# Designing a minibinder against the tyrosine recombinase XerC

The target is XerC, a bacterial tyrosine recombinase that helps separate joined copies of the chromosome before cell division. The binder covers a patch that mixes greasy and charged surface. At its center are strands carrying Tyr164, Ile166 and Ile175, with the acidic Glu173 among them. On one side lies a loop with Gln161 and Met162, and on another a loop running from Gln273 to Met278. A helix adds Val280, Ala281 and the basic Arg284, while Thr156 and Asp157 sit at the end of another helix.

Target sequence: MEKVIENFIAYMRESKKASQNTEISYERDLKKLARYLRKQKIMDFSEVTKTDLQGYLKELQKENLALSTISRNIASIRALYHYMIRTGKMQEDPSETLKPPKLEKKMPEILSVEEVDRLLKQPNLNTPKGIRDNAMMELMYATGMRVSELIHLQITDINLQMGYVICHDSEKERIIPIGNVSRNAILQYMEHSRGFFVKNKKESSLFTNCSGKSMSRQGFWKVLKGYAVDAGIHRDITPHTLRHSFAVHMLQNGADVKSVQEMLGHSDISSTQIYLGMNVARMRDVYMKAHPRH

The binder is an 81-residue minibinder, and helices 1 and 2 supply its main contacts.

Starting binder sequence: RSRRERRSEAQFNALAKLLSAFSDAPRSFRARVSRVVRLVNANSPGSLDRADRVMTELINAPGVSDRQRDALREFQSALRQ

Predicted starting complex, target first:
Amino acid sequence: MEKVIENFIAYMRESKKASQNTEISYERDLKKLARYLRKQKIMDFSEVTKTDLQGYLKELQKENLALSTISRNIASIRALYHYMIRTGKMQEDPSETLKPPKLEKKMPEILSVEEVDRLLKQPNLNTPKGIRDNAMMELMYATGMRVSELIHLQITDINLQMGYVICHDSEKERIIPIGNVSRNAILQYMEHSRGFFVKNKKESSLFTNCSGKSMSRQGFWKVLKGYAVDAGIHRDITPHTLRHSFAVHMLQNGADVKSVQEMLGHSDISSTQIYLGMNVARMRDVYMKAHPRH
Amino acid sequence: RSRRERRSEAQFNALAKLLSAFSDAPRSFRARVSRVVRLVNANSPGSLDRADRVMTELINAPGVSDRQRDALREFQSALRQ
């Protein structure tokens, strides 16, 4: 990681777009990040996810650093990853939407269990599109995964027989158990829907648009908003509403905070200790006891 | 419970033990464990053989602990049934 920092600082110096004080500040900030990442057993900047970067910013907040200092760290991180993308070392930027955690003051609206039930009943299961839409929303509520995680799922990320999905958060992975409702919805999709859209046998995306290509974030968001209107949900929802509803509903039904955080891919514990495999067996027990749609 | 359900549960429990054993491992080792799981999920001819080979390579890799080896062998055994 230090070699990459050296190369980046040399790149900045050659371009002359930044002052010497900026170069010194960025080098200091990025060396501190590298030290944190090594403690998380991450040895290469190309392995870093948005979640890893958010964990680092939370760590900086614990040190009571000024908001301006946290903003400089965000700027240095973004500049590094823009450099790595420009030089072909990475394809996706984990820092693209990075924000200071305290600027996210407003909690998104959550749906009640009854509202989720109405929402998930809206797709027309007599059509390939309705079967797909139902499987996507059922899986999203079953796991609390992000839209970006859902639309990038591969066929090989799900095991219907053992009842789990592998969820990818940039370069991190977590295994989330799924119950009978979501397993059945995905089975119906695989048996009675996907083949109507997918023309290329080499297409490995689990969910596709109607043209058989990978689903876009905006495409899924339009689908979700449409069903929310049909369900009579009159308040503004966001792409995070199902994810937050999942988390709240699990906690209300007695799920422990650590298990829910691990399903979400959020954990302050992951910055110090990681218990993925032990927690997967516990996650299944928690899921079967607490998830409203198990 | 049916024999299929008990077998699936045993396979899941062996998988959970494997993931626990590698939770502290370097990201490169975790990526190889993830590849094993994807090969198992592919459920295609030869994908299970490739998963078994990756697990055997990990068992023999430097830096793998005895607990990690035992978890790999347990999952291999669960899949072979």
């Amino acid at each position: 990681m230090e070699k990459v920092i050296e190369n980046f600082i040399a790149y900045m110096r050659e371009s002359k777009k930044a002052s010497q004080n900026t170069e010194i500040s960025y080098e200091r900030d990025l060396k501190k990040l590298a030290r944190y990442l090594r403690k998380q057993k991450i040895m290469d900047f190309s392995e870093v996810t948005k979640t890893d970067l958010q964990g680092y910013l939370k760590e900086l907040q614990k040190e009571n650093l000024a908001l301006s200092t946290i903003s400089r760290n965000i700027a240095s991180i973004r500049a590094l990853y823009h450099y790595m993308i420009r030089t072909g070392k990475m394809q996706e930027d984990p820092s693209e939407t990075l924000k200071p955690p305290k600027l996210e003051k407003k909690m998104p609206e959550i749906l009640s269990v009854e509202e989720v039930d109405r929402l998930l009943k809206q797709p027309n299961l007599n059509t390939p599109k309705g079967i797909r839409d139902n499987a996507m929303m059922e899986l999203m509520y079953a796991t609390g995964m992000r839209v970006s995680e859902l639309i990038h799922l591969q066929i090989t990320d799900i095991n219907l027989q053992m009842g789990y999905v592998i969820c990818h958060d940039s370069e991190k992975e977590r295994i989330i158990p799924i119950g009978n409702v979501s397993r059945n919805a995905i089975l119906q999709y695989m048996e009675h829907s996907r083949g109507f859209f997918v023309k290329n046998k080499k297409e490995s995306s689990l969910f596709t648009n109607c043209s058989g290509k990978s689903m876009s974030r905006q495409g899924f968001w339009k689908v979700l908003k449409g069903y929310a209107v049909d369900a009579g949900i009159h308040r503004d929802i966001t792409p995070h509403t199902l994810r937050h509803s999942f988390a709240v509903h699990m906690l209300q039904n007695g799920a422990d905070v650590k298990s829910v955080q691990e399903m979400l891919g959020h954990s302050d514990i992951s910055s110090t200790q990681i218990y993925l495999g032990m927690n997967v067996a516990r996650m299944r027990d928690v899921y079967m006891k607490a998830h409203p749609r198990h | 419970r049916s024999r299929r359900e008990r077998r699936s549960e045993a396979q899941f429990n062996a998988l959970a033990k494997l993931l626990s054993a590698f939770s502290d491992a370097p990201r490169s080792f975790r990526a190889r464990v993830s590849r094993v799981v994807r090969l198992v999920n592919a459920n295609s001819p030869g994908s299970l053989d490739r998963a078994d080979r990756v697990m055997t390579e990990l068992i023999n890799a430097p830096g793998v602990s005895d607990r990690q080896r035992d978890a790999l062998r347990e999952f291999q055994s669960a899949l072979r049934q």

In the starting model, Phe12 and Leu15 of helix 1 pack on the target's Tyr164, and Leu19 packs on Ile175. From helix 2, Val37 covers Tyr164 and Ile166, Arg38 forms a salt bridge with Glu173, and Asn41 hydrogen-bonds around Thr156, Asn159 and Tyr164. Every structure and every outcome described here is computed; none has been tested in the lab.

Each design below was made from the current lead, which at first is the starting binder.

1. The first mutation was R27I, early in helix 2. Its predicted effect on binding was neutral, so the current lead stayed as it was. Arg27 had only grazed the target's Glu171, and Ile27 made no lasting contact at all. Elsewhere, the binder's Gln11 picked up a hydrogen bond to Gln161. An arginine can pair with a glutamate, but this one was hardly engaged, which may be why losing its charge cost so little.

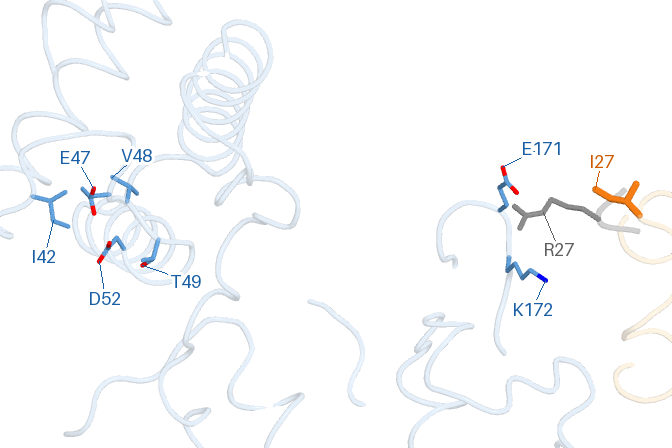
Close-up of R27I, with the old side chain in gray, the new one in orange and target residues including Glu171 and Lys172 in blue. The close-ups each come from a single predicted structure, whose polar contacts are dashed; the text follows the consensus of the predictions, so the two can differ.

2. The next design paired two mutations, F12L in helix 1 and R38E in helix 2. F12L/R38E, compared with the current lead, was predicted to reduce affinity for the target severely, and it was dropped. Phe12 had packed on Tyr164, Val280 and Arg284, and Arg38 had bridged to Glu173. The model of the double mutant could not be placed on the target with confidence, so its new contacts are unknown. Glutamate at position 38 would put a negative charge where a positive one had paired with Glu173, a likely source of repulsion. Still, the two changes came together, and this design cannot say how much each contributed.

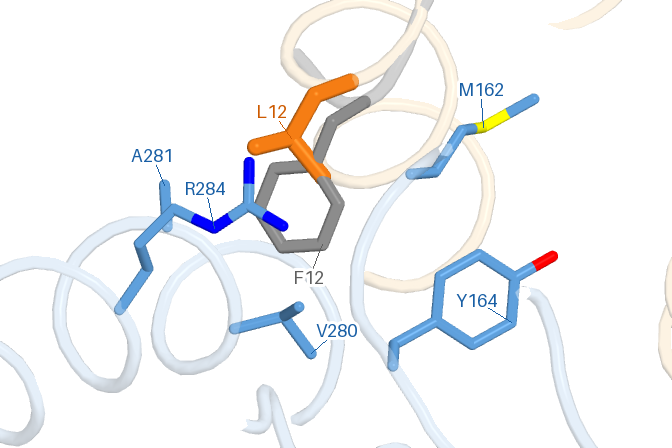
Close-up of F12L, laid onto the earlier design's pose, with target residues Met162, Tyr164, Val280, Ala281 and Arg284.

3. This design combined S23G, in the loop between helices 1 and 2, with V37I in helix 2. The S23G/V37I form of the binder was predicted to grip the target more tightly, and it became the current lead. Position 23 lightly touched Leu276 and Gly277 both before and after. Position 37 changed partners: Val37 had packed on Tyr164 and Ile166, whereas Ile37 packed on Tyr275. Around them, Gln11 gained a hydrogen bond to Gln161, Phe12 reached Met162, and the backbones of Leu19 and the target's Gly277 became hydrogen-bonded. Isoleucine's extra bulk may suit the greasy surface, but the gain belongs to the pair, since neither mutation was modelled alone.

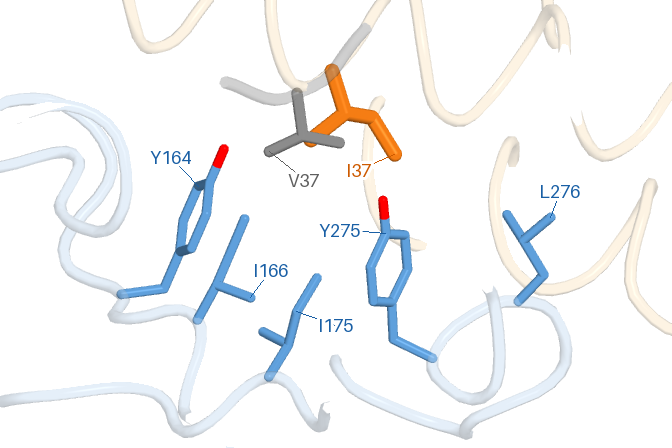
Close-up of V37I, with target residues Tyr164, Ile166, Ile175, Tyr275 and Leu276.

4. L15F enlarged a side chain in the middle of helix 1. With this mutation, affinity for the target was predicted to increase, and the design became the current lead. Leu15 had packed on Tyr164 alone; Phe15 kept that contact and added Met162 and Ile175. The neighbors gave something up, as Phe12 and Asn41 no longer packed on Tyr164. The larger aromatic ring probably covers more of this hydrophobic surface than leucine could, enough to outweigh those losses.

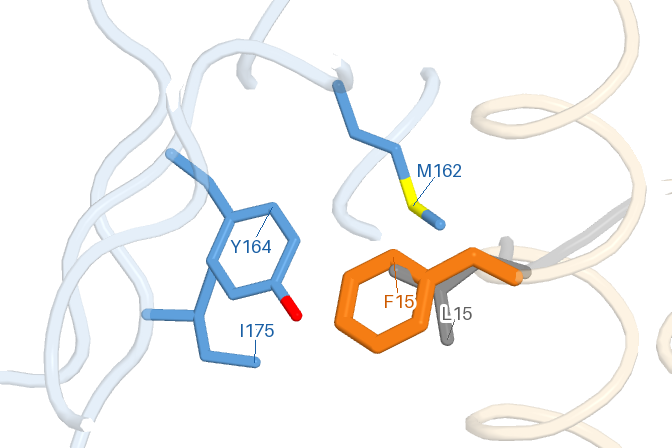
Close-up of L15F, with target residues Met162, Tyr164 and Ile175.

5. L19G removed a whole side chain near the end of helix 1. Swapped into the current lead, it was predicted to impair binding badly, and it was not kept. Leu19 had packed on Tyr275 and Val280, with its backbone hydrogen-bonded to that of Gly277. Gly19 kept only a backbone hydrogen bond, now to Tyr275. Phe15 gained contacts with Tyr275, but the salt bridge between the binder's Glu9 and the target's Arg284 disappeared. Glycine has no side chain to fill the greasy space leucine occupied, which probably explains much of the loss.

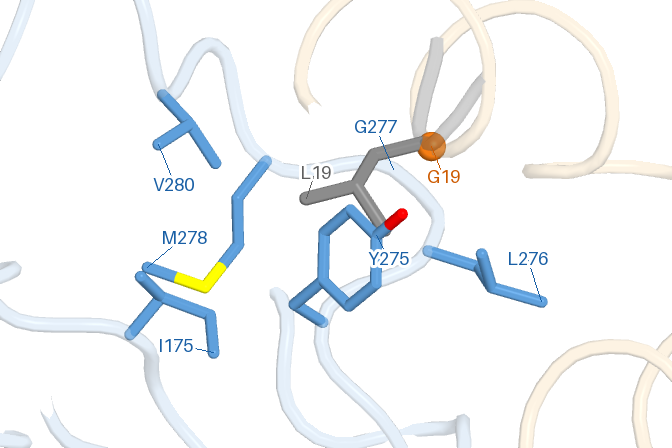
Close-up of L19G, with target residues Ile175, Tyr275, Leu276, Gly277, Met278 and Val280.

6. G23M returned to the loop between helices 1 and 2. Its predicted effect on binding was strongly negative, and the current lead kept its glycine. Gly23 had sat lightly against Leu276 and Gly277. With Met23, the modelling gave no trustworthy placement of the binder, so there are no new contacts to read. The likeliest reason is size: a long side chain may not fit where the binder's loop runs close to the target's.

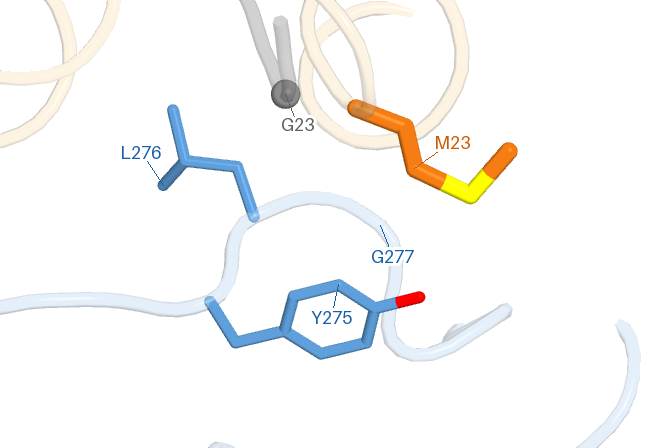
Close-up of G23M, with target residues Tyr275, Leu276 and Gly277.

7. A16F put a large ring on helix 1, beside Phe15. Compared with the current lead, it was predicted to reduce affinity for the target severely, and it was set aside. Ala16 had packed on the target's Ala281, one small residue against another. The Phe16 model did not settle into a reliable pose. Phenylalanine is far bulkier than alanine, and there may simply be no room for it here.

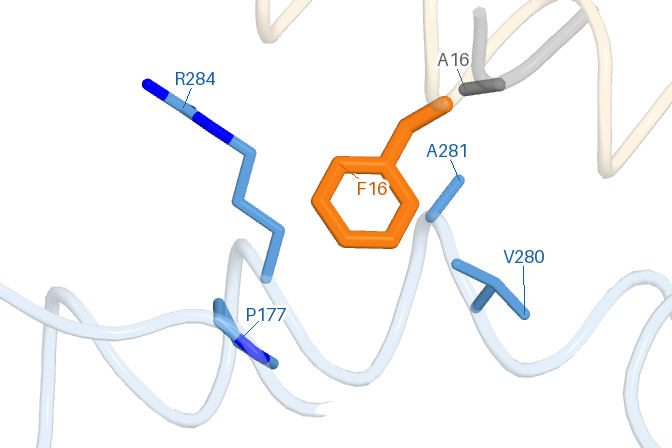
Close-up of A16F, with target residues Pro177, Val280, Ala281 and Arg284.

8. R38K exchanged one positively charged residue of helix 2 for another. The R38K form was predicted to grip the target just as tightly as the current lead, which therefore remained unchanged. Arg38 had formed a salt bridge with Glu173. Lys38 paired with Asp157 instead and packed on Thr156, while Asn41 gained packing on Ile158. Both residues are basic and both found an acidic partner, which may be why the swap came out even.

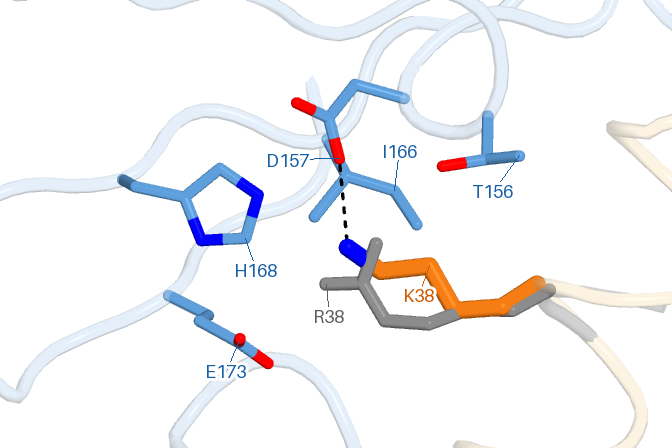
Close-up of R38K, with target residues Thr156, Asp157, Ile166, His168 and Glu173.

9. L79F lies in helix 4, at the edge of the interface. With it, affinity for the target was predicted to fall sharply, and the mutation was not carried forward. Leu79 had made only slight contact with Met162. The phenylalanine version had no dependable pose, so the contacts do not show what went wrong. The added bulk may be poorly tolerated, either against the target or within the binder itself.

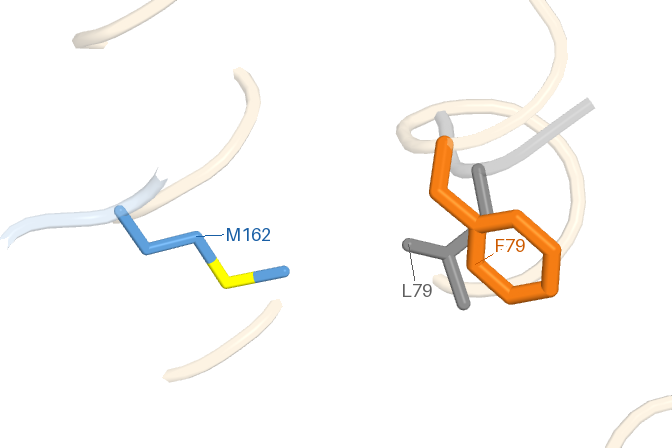
Close-up of L79F, laid onto the earlier design's pose, with target residue Met162.

10. G23L tried a branched, greasy side chain in the loop between helices 1 and 2. Swapped into the current lead, it was predicted to impair binding severely, and glycine stayed. Gly23 had rested lightly near Leu276 and Gly277; for Leu23, no convincing bound arrangement emerged. Leucine differs in shape from methionine, yet both are much larger than glycine, so crowding is again the plausible reason.

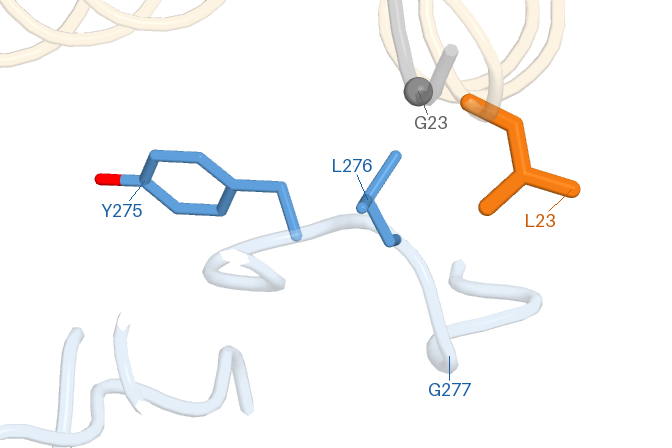
Close-up of G23L, with target residues Tyr275, Leu276 and Gly277.

11. F12Q replaced an aromatic residue of helix 1 with a polar one. The predicted effect on binding was strongly negative, and the current lead kept Phe12. That ring had packed on Met162, Val280 and Arg284. The model with Gln12 gave no pose worth trusting. Glutamine is polar and lacks a ring, so it is probably a poor substitute against the hydrophobic Met162 and Val280.

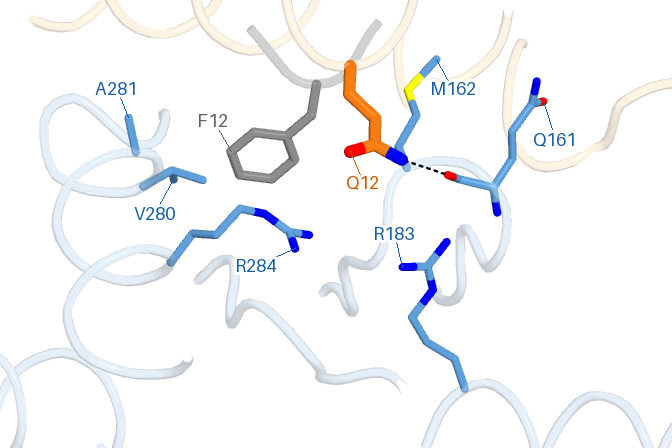
Close-up of F12Q, with target residues Gln161, Met162, Arg183, Val280, Ala281 and Arg284.

12. S34K placed a long, positively charged side chain in helix 2. Compared with the current lead, it was predicted to enhance affinity for the target, and it became the new lead. Ser34 had offered a hydrogen bond to Tyr275. Lys34 formed a salt bridge with Glu173 and packed on Ile274 and Tyr275. Opposite charges and a longer reach probably account for the improvement.

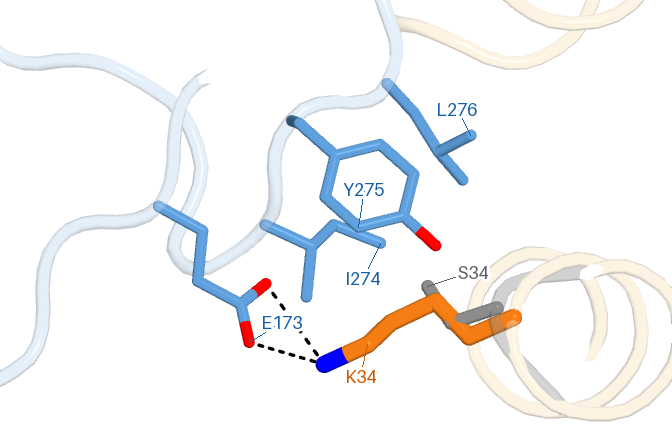
Close-up of S34K, with target residues Glu173, Ile274, Tyr275 and Leu276.

13. I37M swapped one hydrophobic residue of helix 2 for another. The I37M form was predicted to grip the target much less tightly, so Ile37 stayed in the current lead. Both side chains packed on Tyr275, and the only listed loss was elsewhere, a hydrogen bond from the binder's Ser8 to Arg183. These contacts do not fully explain so large a drop. Methionine's greater flexibility may play a part.

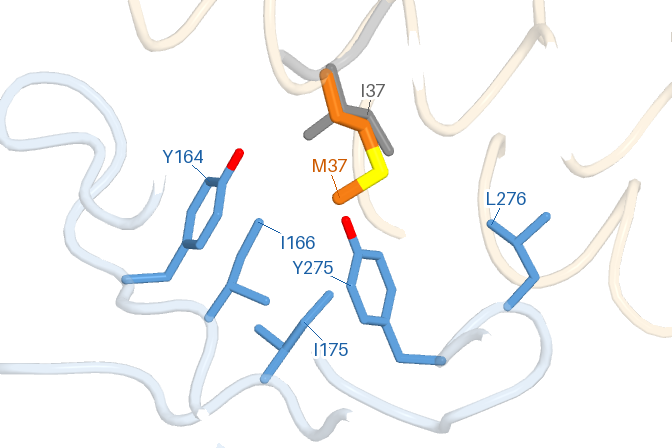
Close-up of I37M, with target residues Tyr164, Ile166, Ile175, Tyr275 and Leu276.

14. This design joined R30F and I37Y, both in helix 2. With the two together, affinity for the target was predicted to drop sharply, and neither was kept. Arg30 had packed on Leu276; Phe30 did too, and added Thr272. Ile37 had packed on Tyr275; Tyr37 turned to Ile166 and hydrogen-bonded with Glu173. Phe12 and Asn41 gained packing, on Tyr164 and Asn159. Against that, Ser8 lost its hydrogen bond to Arg183, and Leu19 lost both its packing on Tyr275 and its backbone link to Gly277. Those losses may outweigh the new contacts, but the design cannot show which mutation caused them.

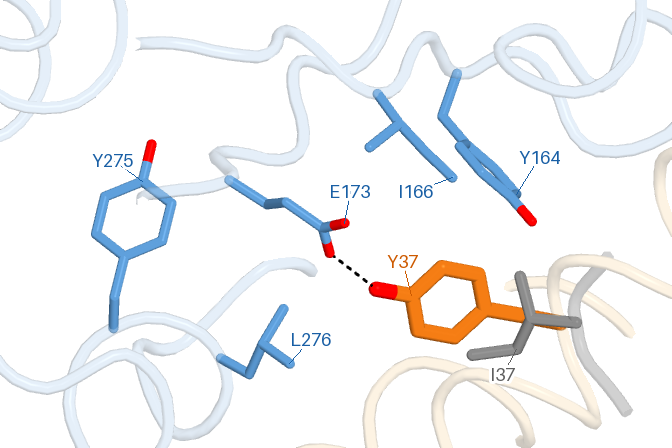
Close-up of I37Y, with target residues Tyr164, Ile166, Glu173, Tyr275 and Leu276.

15. S77A changed a small residue in helix 4. Swapped into the current lead, it was not predicted to alter binding, and the lead stood. Neither Ser77 nor Ala77 made a lasting contact with the target. A small change away from the interface would be expected to matter little.

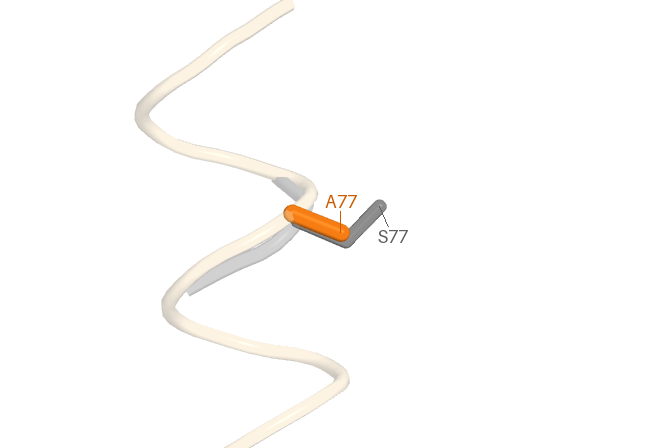
Close-up of S77A, where no target residue is close enough to be drawn.

The overall best is therefore the design that arrived with S34K, which also carries S23G, V37I and L15F. It was predicted to bind far better than the starting binder, with a confidently modelled interface.

Final binder sequence: RSRRERRSEAQFNAFAKLLSAFGDAPRSFRARVKRVIRLVNANSPGSLDRADRVMTELINAPGVSDRQRDALREFQSALRQ

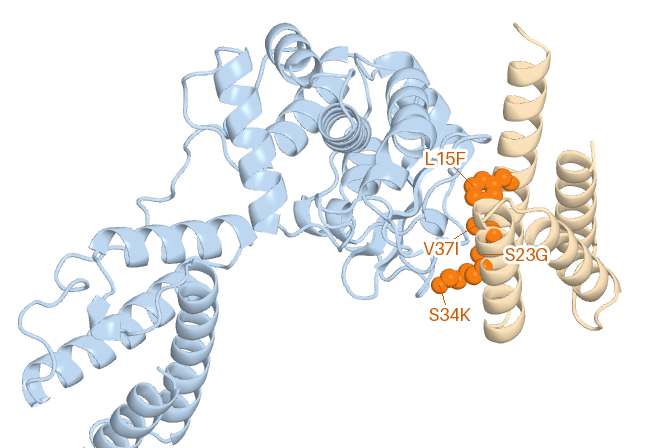
The whole final complex, with the target in pale blue, the binder in pale orange and the side chains that differ from the start as orange spheres.

**What this target wants from a binder**

The predictions favor a greasy face on helix 1. Position 12 should stay phenylalanine, facing Met162, Val280 and Arg284: glutamine fared far worse there, as did leucine, though only alongside R38E. Position 15 favors phenylalanine over leucine, spread across Met162, Tyr164 and Ile175. Position 19 needs a real hydrophobic side chain, and leucine serves well against Tyr275, Leu276 and Val280.

Close to the target, small residues matter just as much. Position 16 favors alanine beside Ala281, and phenylalanine there is best avoided. Position 23 favors glycine over methionine or leucine; serine was also workable in the starting binder, and its change to glycine was never judged alone. At the edge, Leu79 is better left alone than enlarged to phenylalanine.

Helix 2 should bring positive charge to the acidic residues. Lysine at position 34 pairs with Glu173, and position 38 accepts arginine or lysine; glutamate there is a poor bet, though it was modelled only together with F12L. Isoleucine is the safest choice at position 37: methionine did far worse, and tyrosine did too, but only in company with R30F. Positions 27 and 77 seem to matter little, at least for the single swaps modelled here.